The target is an archaeal ribonuclease P protein component 1: MITADNIVSHEFIGLHTEIIQSTNPQVVGLNGRIINETKSMFSINTEKGVKSIAKSTNSWKFSIGGKEIVIAGSKITKRPFDRIGGKA

The starting binder is an antibody Fv: VH: QVQLVQSGAEVKKPGSSVKVSCKASGGPGLLVFYSWVRQAPGQGLEYLGEVLPLLDDTNYNKKFKGRVTITADKSTSTAYMELSSLRSEDTAVYYCARDADGHSDDGSTLAYWGQGTMVTVSS VL: DVVMTQSPLSLPVTLGQPASISCRSSQSLLDKNGENKLNWFQQRPGQSPRRLIYKASNLDSGVPDRFSGSGSGTDFTLKISRVEAEDVGVYYCMQSLHSPYTFGQGTKLEIK

Co-folded model of the target and the binder:
């Protein structure tokens, strides 16, 4: 259940994303819906199956509010809980 | 469901500043835009700008650039709009609005509205 | 800024009759995906705006199906098939493709 106290845990789950830049060129263009998240990883449901991909080595494209937003994975390597009200 | 509750009415003098708050409940979201729109008495709607709380990413209507600041407090699920150098022409009801679920770019824009905050600028 | 022009600005309607409101944009509102970024809002007397329609023709949840939207590019229409007393208010179109978002002047719907 999503509440005010845990809403951050659902921020990225369900979003479609694409890797547009990476230290590993083999993953550039990988895309799908995020189905799970940990401190360092996204689990992404792609057309070729579920992939677990490190956040910090990639730049991630999202569509939010009709705008394309690119987020450096290093900005989101905290756990969902740590992002909303935890320590920096 | 999402509810937006705004701070109470304000009476201000020309040249001062006002800061209006907008507290979200039922899904405050960090990956949705919060926007501010105003309506002068008997007039239409005018967009001021927006913030994406997770990134502190803002876009302002250039008409208000330099006078408007839009912020968000992620820990309290509250967006703020501050308007400085107030003039009598700034007398209006100020609305906050939030986009729908940040998981969809379909039907997201200005889906939820606060009750409005009357700001009166008078000498 | 994109100029949004509504017509008429005042719309007296007999209860139970249809109503139609035009909105014209100074620039195309088609995005790169072929979607029209045009929204319609209703503001009842003394209330906050309420979104009725998004992407030109999609009805928001809880909005009666007597409301419909149509149009593409620069010309859009809001229709009410049978006006009811609760429909009194001001209707605004708004474009959400170009920065800043801009509203039409509003159309005041009244029962005559």
């Amino acid at each position: 259940m999503i509440t005010a106290d845990n809403i951050v845990s659902h921020e990225f789950i369900g979003l479609h994303t694409e890797i547009i830049q990476s230290t590993n060129p083999q993953v550039v263009g990988l895309n799908g819906r995020i189905i799970n998240e940990t401190k360092s990883m996204f689990s992404i449901n792609t057309e070729k199956g579920v992939k677990s991909i490190a956040k910090s080595t990639n730049s991630w494209k999202f569509s939010i509010g009709g705008k394309e937003i690119v987020i450096a994975g290093s900005k989101i390597t905290k756990r969902p809980f740590d992002r909303i009200g935890g320590k920096a | 469901q999402v509810q937006l509750v705004q701070s109470g009415a304000e009476v201000k003098k020309p040249g001062s500043s006002v800061k209006v708050s907008c507290k979200a409940s039922g899904g405050p979201g960090l990956l949705v835009f919060y926007s501010w729109v105003r309506q002068a008495p008997g007039q239409g709607l005018e967009y001021l700008g927006e913030v994406l709380p997770l990134l502190d990413d803002t876009n302002y209507n250039k008409k208000f650039k330099g006078r408007v600041t839009i912020t968000a407090d992620k820990s309290t699920s509250t967006a703020y709009m501050e308007l400085s150098s107030l003039r009598s022409e700034d007398t209006a009801v100020y609305y906050c609005a939030r986009d729908a679920d940040g998981h969809s770019d379909d039907g997201s824009t200005l889906a939820y509205w606060g009750q409005g905050t009357m700001v009166t600028v008078s000498s | 800024d994109v100029v949004m022009t509504q017509s008429p600005l005042s719309l007296p309607v007999t209860l139970g009759q249809p109503a139609s409101i035009s909105c014209r944009s100074s620039q195309s509102l088609l995005d790169k995906n072929g979607e029209n970024k045009l929204n319609w809002f209703q503001q009842r007397p003394g209330q906050s705006p309420r979104r009725l329609i998004y992407k030109a023709s999609n009805l928001d949840s809880g909005v009666p199906d007597r409301f419909s939207g149509s149009g593409s590019g620069t010309d859009f229409t809001l229709k009410i098939s049978r006006v009811e007393a609760e429909d009194v208010g001001v209707y605004y179109c708004m474009q959400s493709l170009h920065s800043p978002y801009t509203f039409g002047q509003g159309t005041k719907l009244e029962i005559k």

The site combines a hydrophobic patch (Phe12, Leu15, Ile64, Ile71), the charged Glu11, Lys67 and Glu68, and a loop at Gly65 and Gly66. Target residues have no prefix, while H: and L: mark the binder's heavy and light chains, each numbered sequentially. However plausible, all structures and binding effects here are computed predictions, not measurements. Each round alters the baseline, the best design so far.

Round 1 combines H:Leu30Met, H:Gly102Trp, H:His103Val and L:Lys37Asn. H:Leu30 rests on Glu11 and Ile84, and H:His103 meets Leu15 and hydrogen-bonds to Ile13's backbone. The other two make glancing contacts. Does this variant bind less or more avidly than the baseline?

Prediction: Less avidly. No reliable pose emerges, so no single change can be blamed.

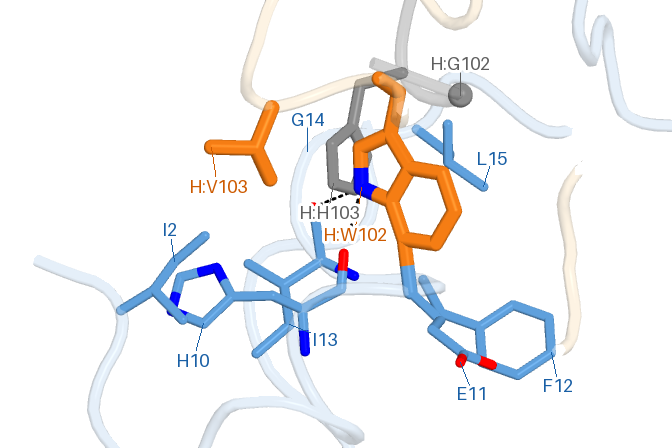
H:Gly102Trp and H:His103Val near Ile13 and Leu15, with old side chains gray, new ones orange and target residues blue. In every panel, a dashed line is a polar contact in that particular model; the text follows the consensus of the predictions, so the two can differ.

Round 2 pairs H:Leu31Trp with H:Phe33Glu. The leucine contacts Glu11, Phe12 and Ile64, the phenylalanine Ile64 and Lys67. What is your verdict: a help, a hindrance or neither?

Prediction: A hindrance. The pose is uncertain, but tryptophan may crowd the patch, and glutamate may bury a charge beside Ile64.

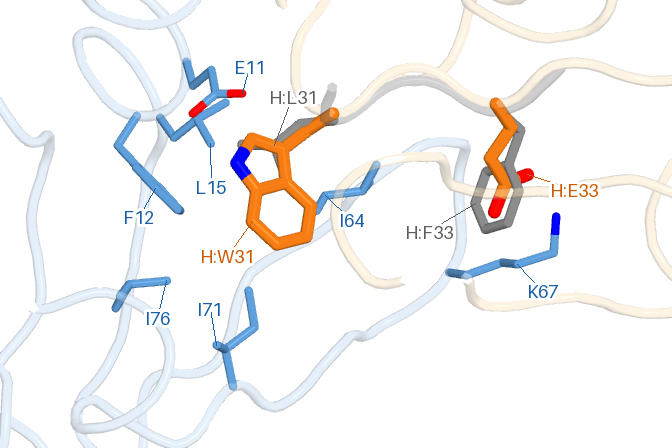
H:Leu31Trp and H:Phe33Glu, laid onto the earlier pose, near Phe12, Ile64 and Lys67.

Round 3 makes H:Gly29Ile and H:Leu55Tyr. The glycine has no lasting contact, and the leucine lies against Ile71. Does the pair reduce binding?

Prediction: Yes, it reduces it. Without a trustworthy pose, the two effects cannot be separated.

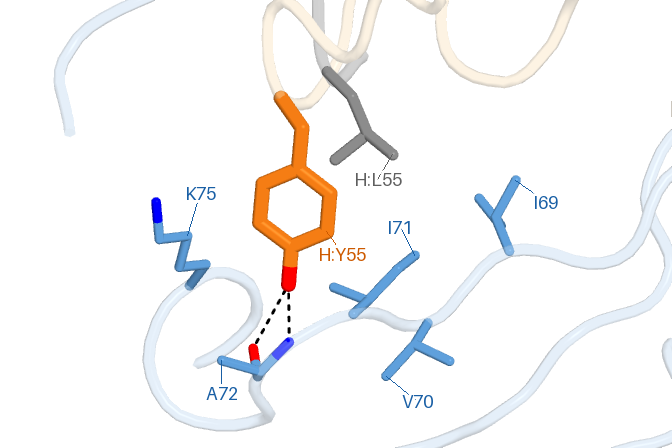
H:Leu55Tyr beside Ile69 and Ile71.

Round 4 tries L:Ser99Asp, at a CDR-L3 serine with no regular target partner. What happens to recognition?

Prediction: Recognition suffers. The variant cannot be placed reliably, and contacts offer no explanation.

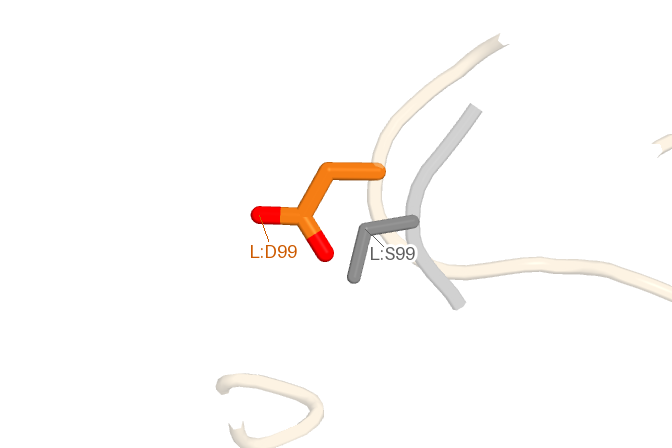
L:Ser99Asp, with no target residue close enough to draw.

Round 5 tries L:Tyr101Ile, where the tyrosine hydrogen-bonds to Lys67. If you ordered this variant, would you expect better or worse binding?

Prediction: Worse; binding drops. The new contacts are unclear, but isoleucine has no hydroxyl, so losing that bond is a likely cause.

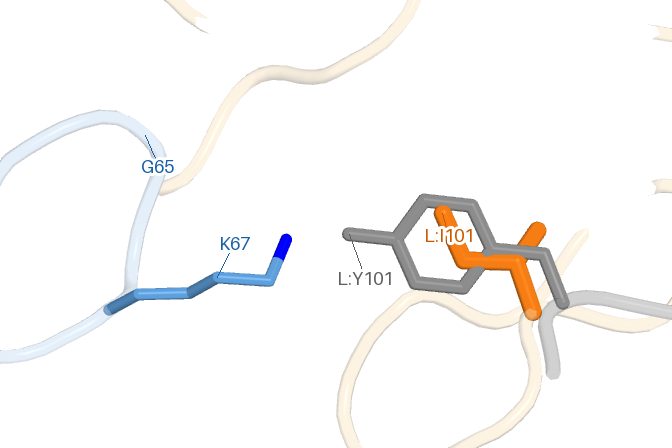
L:Tyr101Ile near Gly65 and Lys67.

Round 6 combines H:Pro28Gly, H:Leu30Ser, H:Leu52Val and H:His103Arg. H:Pro28 grazes Ile7 and H:Leu52 grazes Ile64, while H:Leu30 meets Glu11 and Ile84, and H:His103 meets Ile13 and Leu15. Does the set help or hurt?

Prediction: Neither, so the baseline stays. The arginine hydrogen-bonds to Glu11's backbone, but the serine only brushes Glu11, the valine brushes Ile69, and the glycine has no partner. A new bond may be offsetting lost contacts.

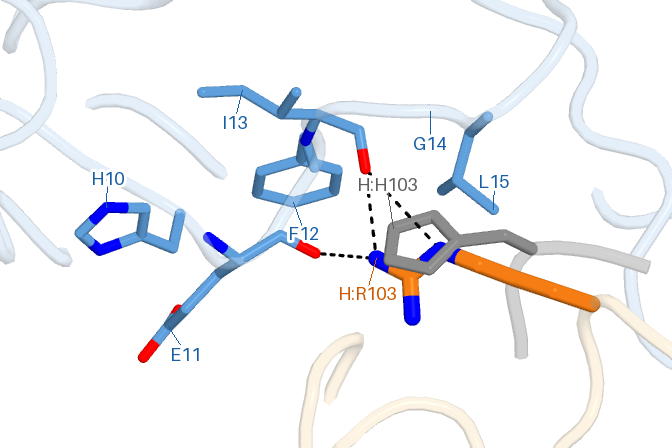
H:His103Arg near Glu11, Ile13 and Leu15.

Round 7 pairs H:Asn59Pro with H:His103Ala. The asparagine skims Lys67, and the histidine bonds to Ile13's backbone beside Leu15. Does the variant bind less or more avidly?

Prediction: About equally avidly, and it is not kept. Proline leaves Lys67 and alanine retains Leu15, while H:Leu30 reaches Arg83 and H:Leu54 reaches Ile76. The histidine's hydrogen bond seems dispensable, or else the new packing compensates.

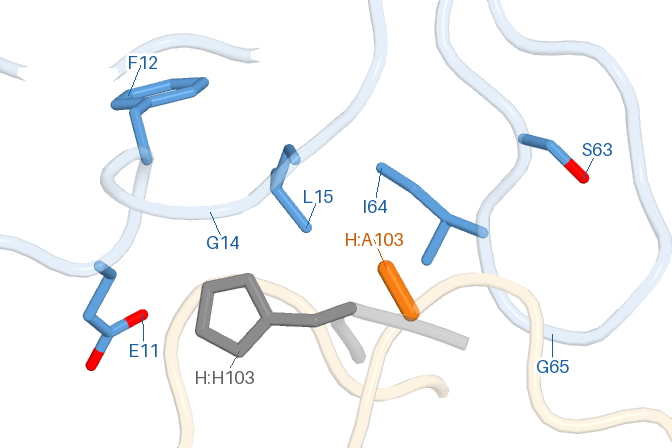
H:His103Ala near Gly14 and Leu15.

Round 8 makes H:His103Met and H:Ser108Thr, replacing that same histidine and a serine in light contact with Gly65 and Gly66. Would you call this a help, a hindrance or neither?

Prediction: A hindrance, with no dependable pose. Since alanine is tolerated in round 7, the lost histidine bond probably does not explain it alone.

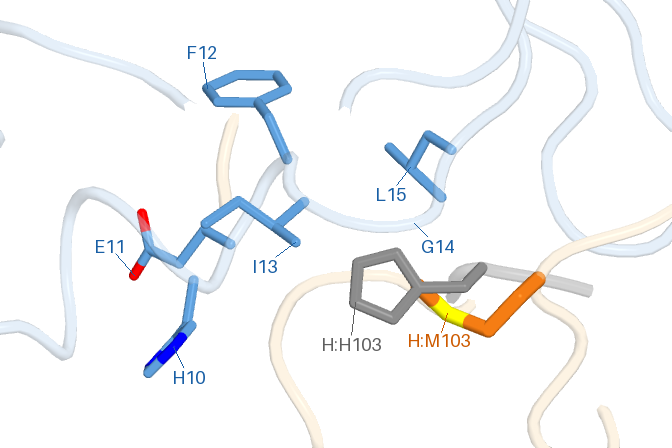
H:His103Met near Ile13 and Leu15.

Round 9 combines H:Phe33Ile, H:Leu54Met, H:Gly102Glu and H:Ser108Asn. H:Phe33 covers Ile64 and Lys67, and H:Leu54 meets Phe12. H:Gly102 skims Leu15, Ser63 and Ile64, and H:Ser108 the target's glycine loop. Do these changes reduce binding?

Prediction: Yes, they do. The geometry is unresolved, and a glutamate near hydrophobic Leu15 and Ile64 is only one suspect.

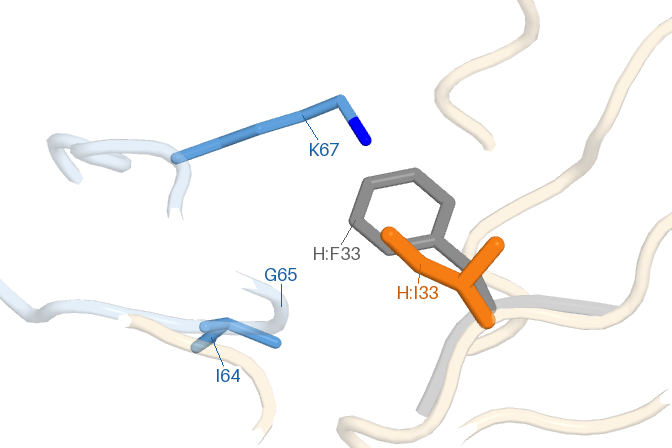
H:Phe33Ile, laid onto the earlier pose, near Ile64 and Lys67.

Round 10 pairs H:Ser108Tyr with L:Lys32His. The serine borders Gly65 and Gly66, and the lysine forms a salt bridge with Glu68. How does recognition respond?

Prediction: Recognition suffers. No pose is convincing, but a mostly neutral histidine would likely forfeit the bridge, and tyrosine may crowd the loop.

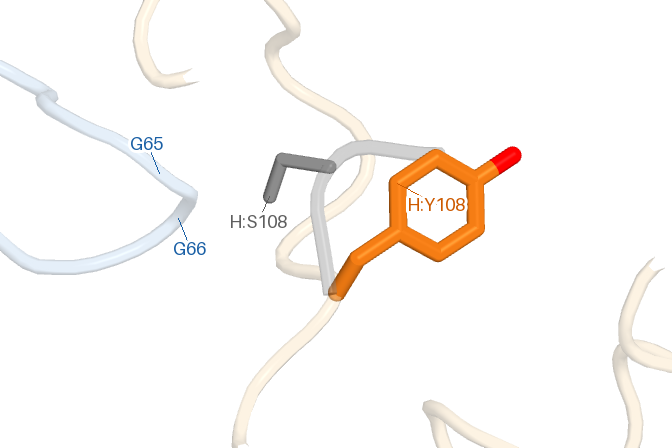
H:Ser108Tyr beside Gly65 and Gly66.

Round 11 combines H:Pro28Phe, H:Leu31His, H:Phe33Val and H:Ser108Glu. H:Leu31 and H:Phe33 sit on the patch around Ile64, while the proline grazes Ile7 and the serine the glycine loop. Would this variant bind better or worse than the baseline?

Prediction: Worse; binding drops. Poorer coverage of the hydrophobic patch is possible, though no reliable structure supports it.

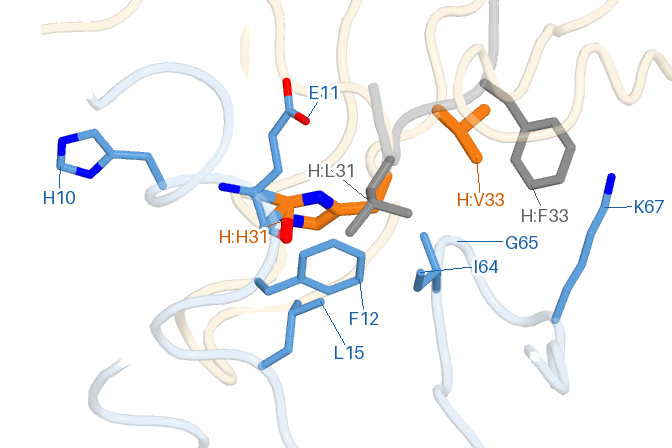
H:Leu31His and H:Phe33Val near Glu11, Phe12 and Ile64.

Round 12 tries H:Leu55Tyr alone, replacing the CDR-H2 leucine against Ile71. Does it help or hurt?

Prediction: It hurts. The pose is doubtful, but a larger, more polar ring may fit Ile71 poorly. This change could also account for round 3.

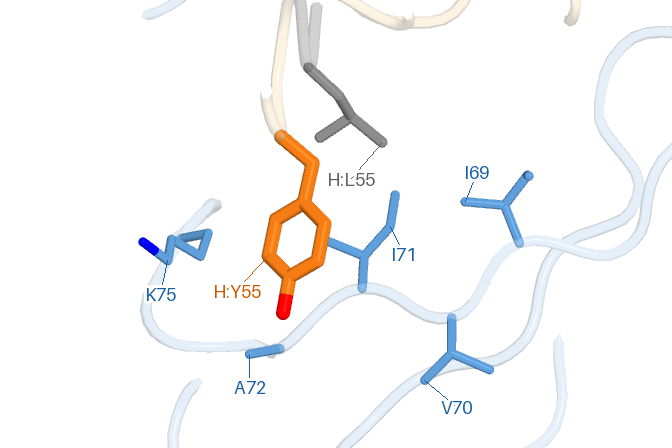
H:Leu55Tyr near Ile69, Ile71 and Lys75.

Round 13 tries H:His103Arg alone, replacing the CDR-H3 histidine that contacts Ile13 and Leu15. Can you tell whether it binds less or more avidly?

Prediction: More avidly, and it becomes the baseline. Arginine hydrogen-bonds to the backbones of His10, Glu11 and Ile13, and lies along Glu11, Ile13, Gly14 and Leu15. The H:Gly29 backbone also gains a bond to Glu11. Arginine's reach and donor-rich tip probably suit this loop's carbonyls, a benefit the accompanying changes apparently mask in round 6.

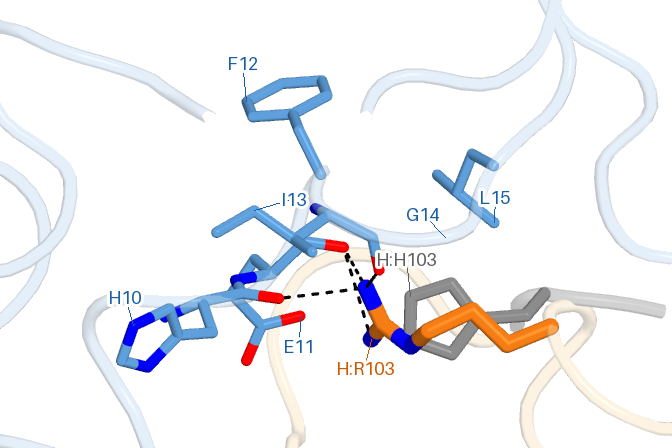
H:His103Arg beside the stretch from His10 to Leu15.

Round 14 pairs H:Asp99Ser with H:Ser104Asp in CDR-H3. H:Asp99 just reaches Gly65, and H:Ser104 has no consistent contact. Your verdict: help, hindrance or neither?

Prediction: A large help, and both changes join the baseline. Neither position gains a contact, but elsewhere H:Pro28 settles against Glu11, H:Leu31 against Ile64 and H:Phe33 against Ile69. Moving the negative charge along CDR-H3 may let CDR-H1 seat better, although the local contacts do not show how.

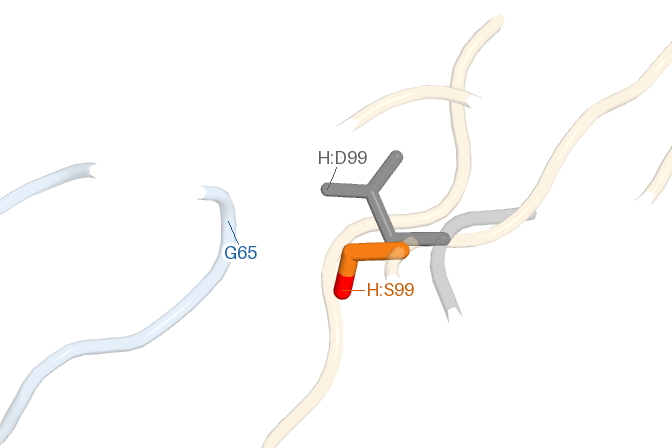
H:Asp99Ser near Gly65.

Round 15 tries H:Asp57Tyr, at a CDR-H2 aspartate with no lasting target contact. Does it reduce binding?

Prediction: Yes, it reduces it. Tyrosine finds Ile69 and other contacts form, but the pose shifts. Glu11 loses its packing with H:Pro28 and its bonds to the H:Gly29 and H:Leu30 backbones, which probably outweighs the gains.

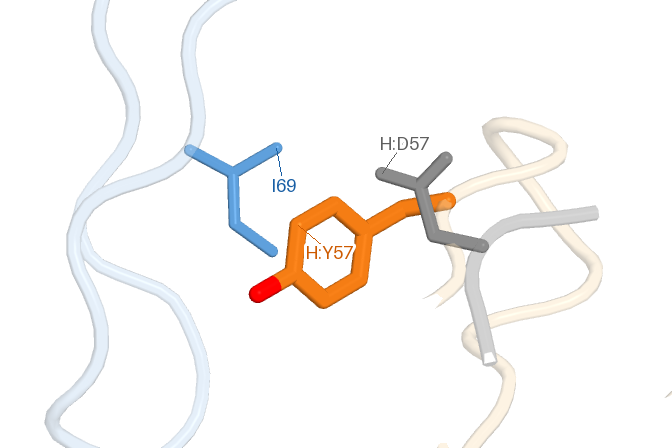
H:Asp57Tyr beside Ile69.

Round 16 combines H:Leu31Thr, H:Phe33Ile, H:Ser108Gly and H:Thr109Leu. H:Leu31 touches Glu11, Phe12 and Ile64, bonding to Glu11 through its backbone. H:Phe33 covers Ile64, Gly65, Lys67 and Ile69, and the other two skim the glycine loop. What is the effect on recognition?

Prediction: Recognition improves, and the whole set is carried forward. H:Thr31 keeps the backbone bond, adds a side-chain bond to Glu11 and meets Leu15. H:Ile33 retains Ile64 and Lys67, H:Gly108 still skims the loop, and H:Leu109 presses on Gly65. Elsewhere, H:Leu52 reaches Ile69 and H:Lys74 reaches Ile84, though H:Gly107 loses its backbone bonds to the loop. Threonine's hydroxyl and methyl may suit this boundary between charged and hydrophobic surface, but no change can be credited alone.

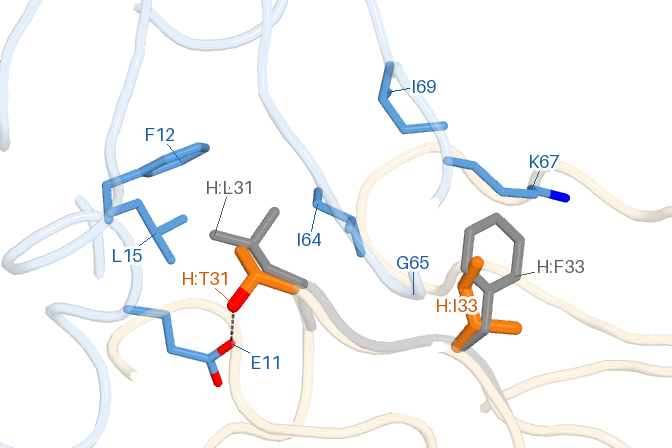
H:Leu31Thr and H:Phe33Ile near Glu11, Leu15, Ile64 and Lys67.

Round 17 tries H:Pro53His, at a CDR-H2 proline with no regular target partner. Before ordering it, would you expect better or worse binding?

Prediction: Far worse; binding drops sharply. Histidine finds no partner either. Despite new contacts from H:Leu54 and H:Leu109, Glu11 loses the same CDR-H1 interactions as in round 15. The rigid proline may hold CDR-H2 in a shape that supports its neighbouring loop.

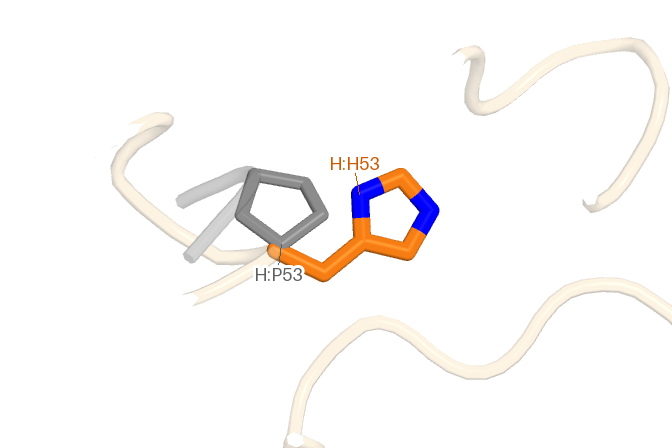
H:Pro53His, with no target residue within drawing distance.

Round 18 combines H:Gly29Phe, H:Ser99Asp, L:Asp31Asn and L:Lys32Ser. H:Gly29 bonds to Glu11 through its backbone, H:Ser99 grazes Gly65, L:Asp31 has no stable contact, and L:Lys32 pairs with Glu68. Does the set help or hurt?

Prediction: It hurts badly. H:Phe29 keeps the backbone bond, H:Asp99 bonds to Gly65's backbone, and neither new light-chain residue engages the target. The Glu68 salt bridge disappears, as does the packing of H:Pro28, H:Lys74 and H:Asp106. Losing the bridge and partly undoing round 14 are both plausible causes.

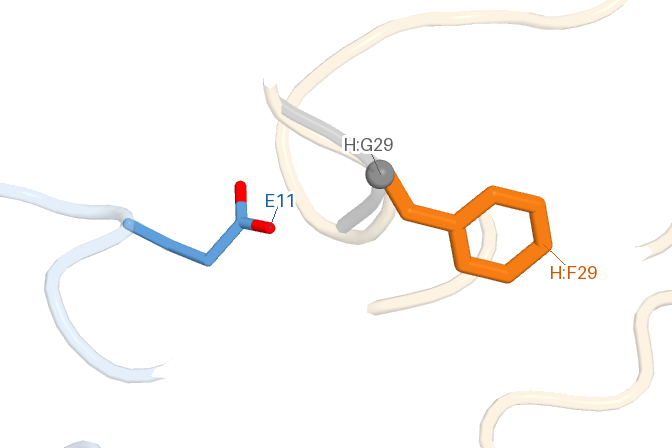
H:Gly29Phe beside Glu11.

The best design comes from round 16 and is predicted to bind far better than the start. It carries H:Leu31Thr, H:Phe33Ile, H:Asp99Ser, H:His103Arg, H:Ser104Asp, H:Ser108Gly and H:Thr109Leu.

Its sequence is: VH: QVQLVQSGAEVKKPGSSVKVSCKASGGPGLTVIYSWVRQAPGQGLEYLGEVLPLLDDTNYNKKFKGRVTITADKSTSTAYMELSSLRSEDTAVYYCARSADGRDDDGGLLAYWGQGTMVTVSS VL: DVVMTQSPLSLPVTLGQPASISCRSSQSLLDKNGENKLNWFQQRPGQSPRRLIYKASNLDSGVPDRFSGSGSGTDFTLKISRVEAEDVGVYYCMQSLHSPYTFGQGTKLEIK

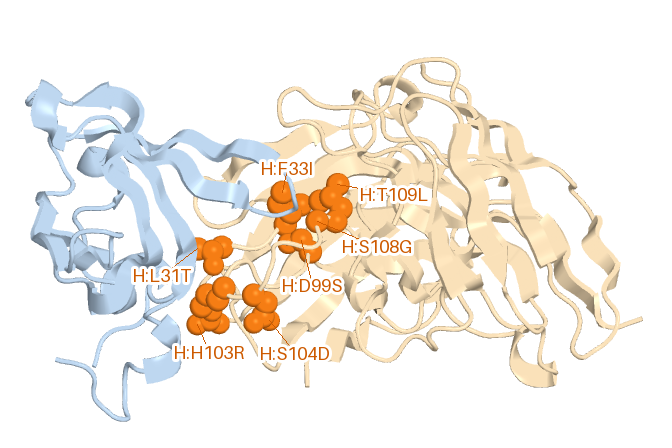
The final complex, with the target pale blue, the binder pale orange and side chains that differ from the start as orange spheres.

The predictions favor a binder that holds Glu11 with the backbone of H:Gly29 through H:Thr31, plus a small hydroxyl-bearing side chain at H:31. They favor aliphatic residues at H:33, H:52, H:54 and H:55 over the hydrophobic patch, and arginine at H:103 along Gly14 and Leu15. Serine at H:99 with aspartate at H:104 appears to help indirectly, while H:Asp106 hydrogen-bonds to the glycine loop and H:Leu109 rests against it. Complementary charges complete the site, with H:Glu50 facing Lys67 and L:Lys32 facing Glu68.

The predictions argue against tyrosine at H:55 or H:57, histidine at H:53, aspartate at L:99 and isoleucine at L:101, and less firmly against removing L:Lys32. Even a position with no target contact deserves care, since changing it can loosen the modelled grip on Glu11.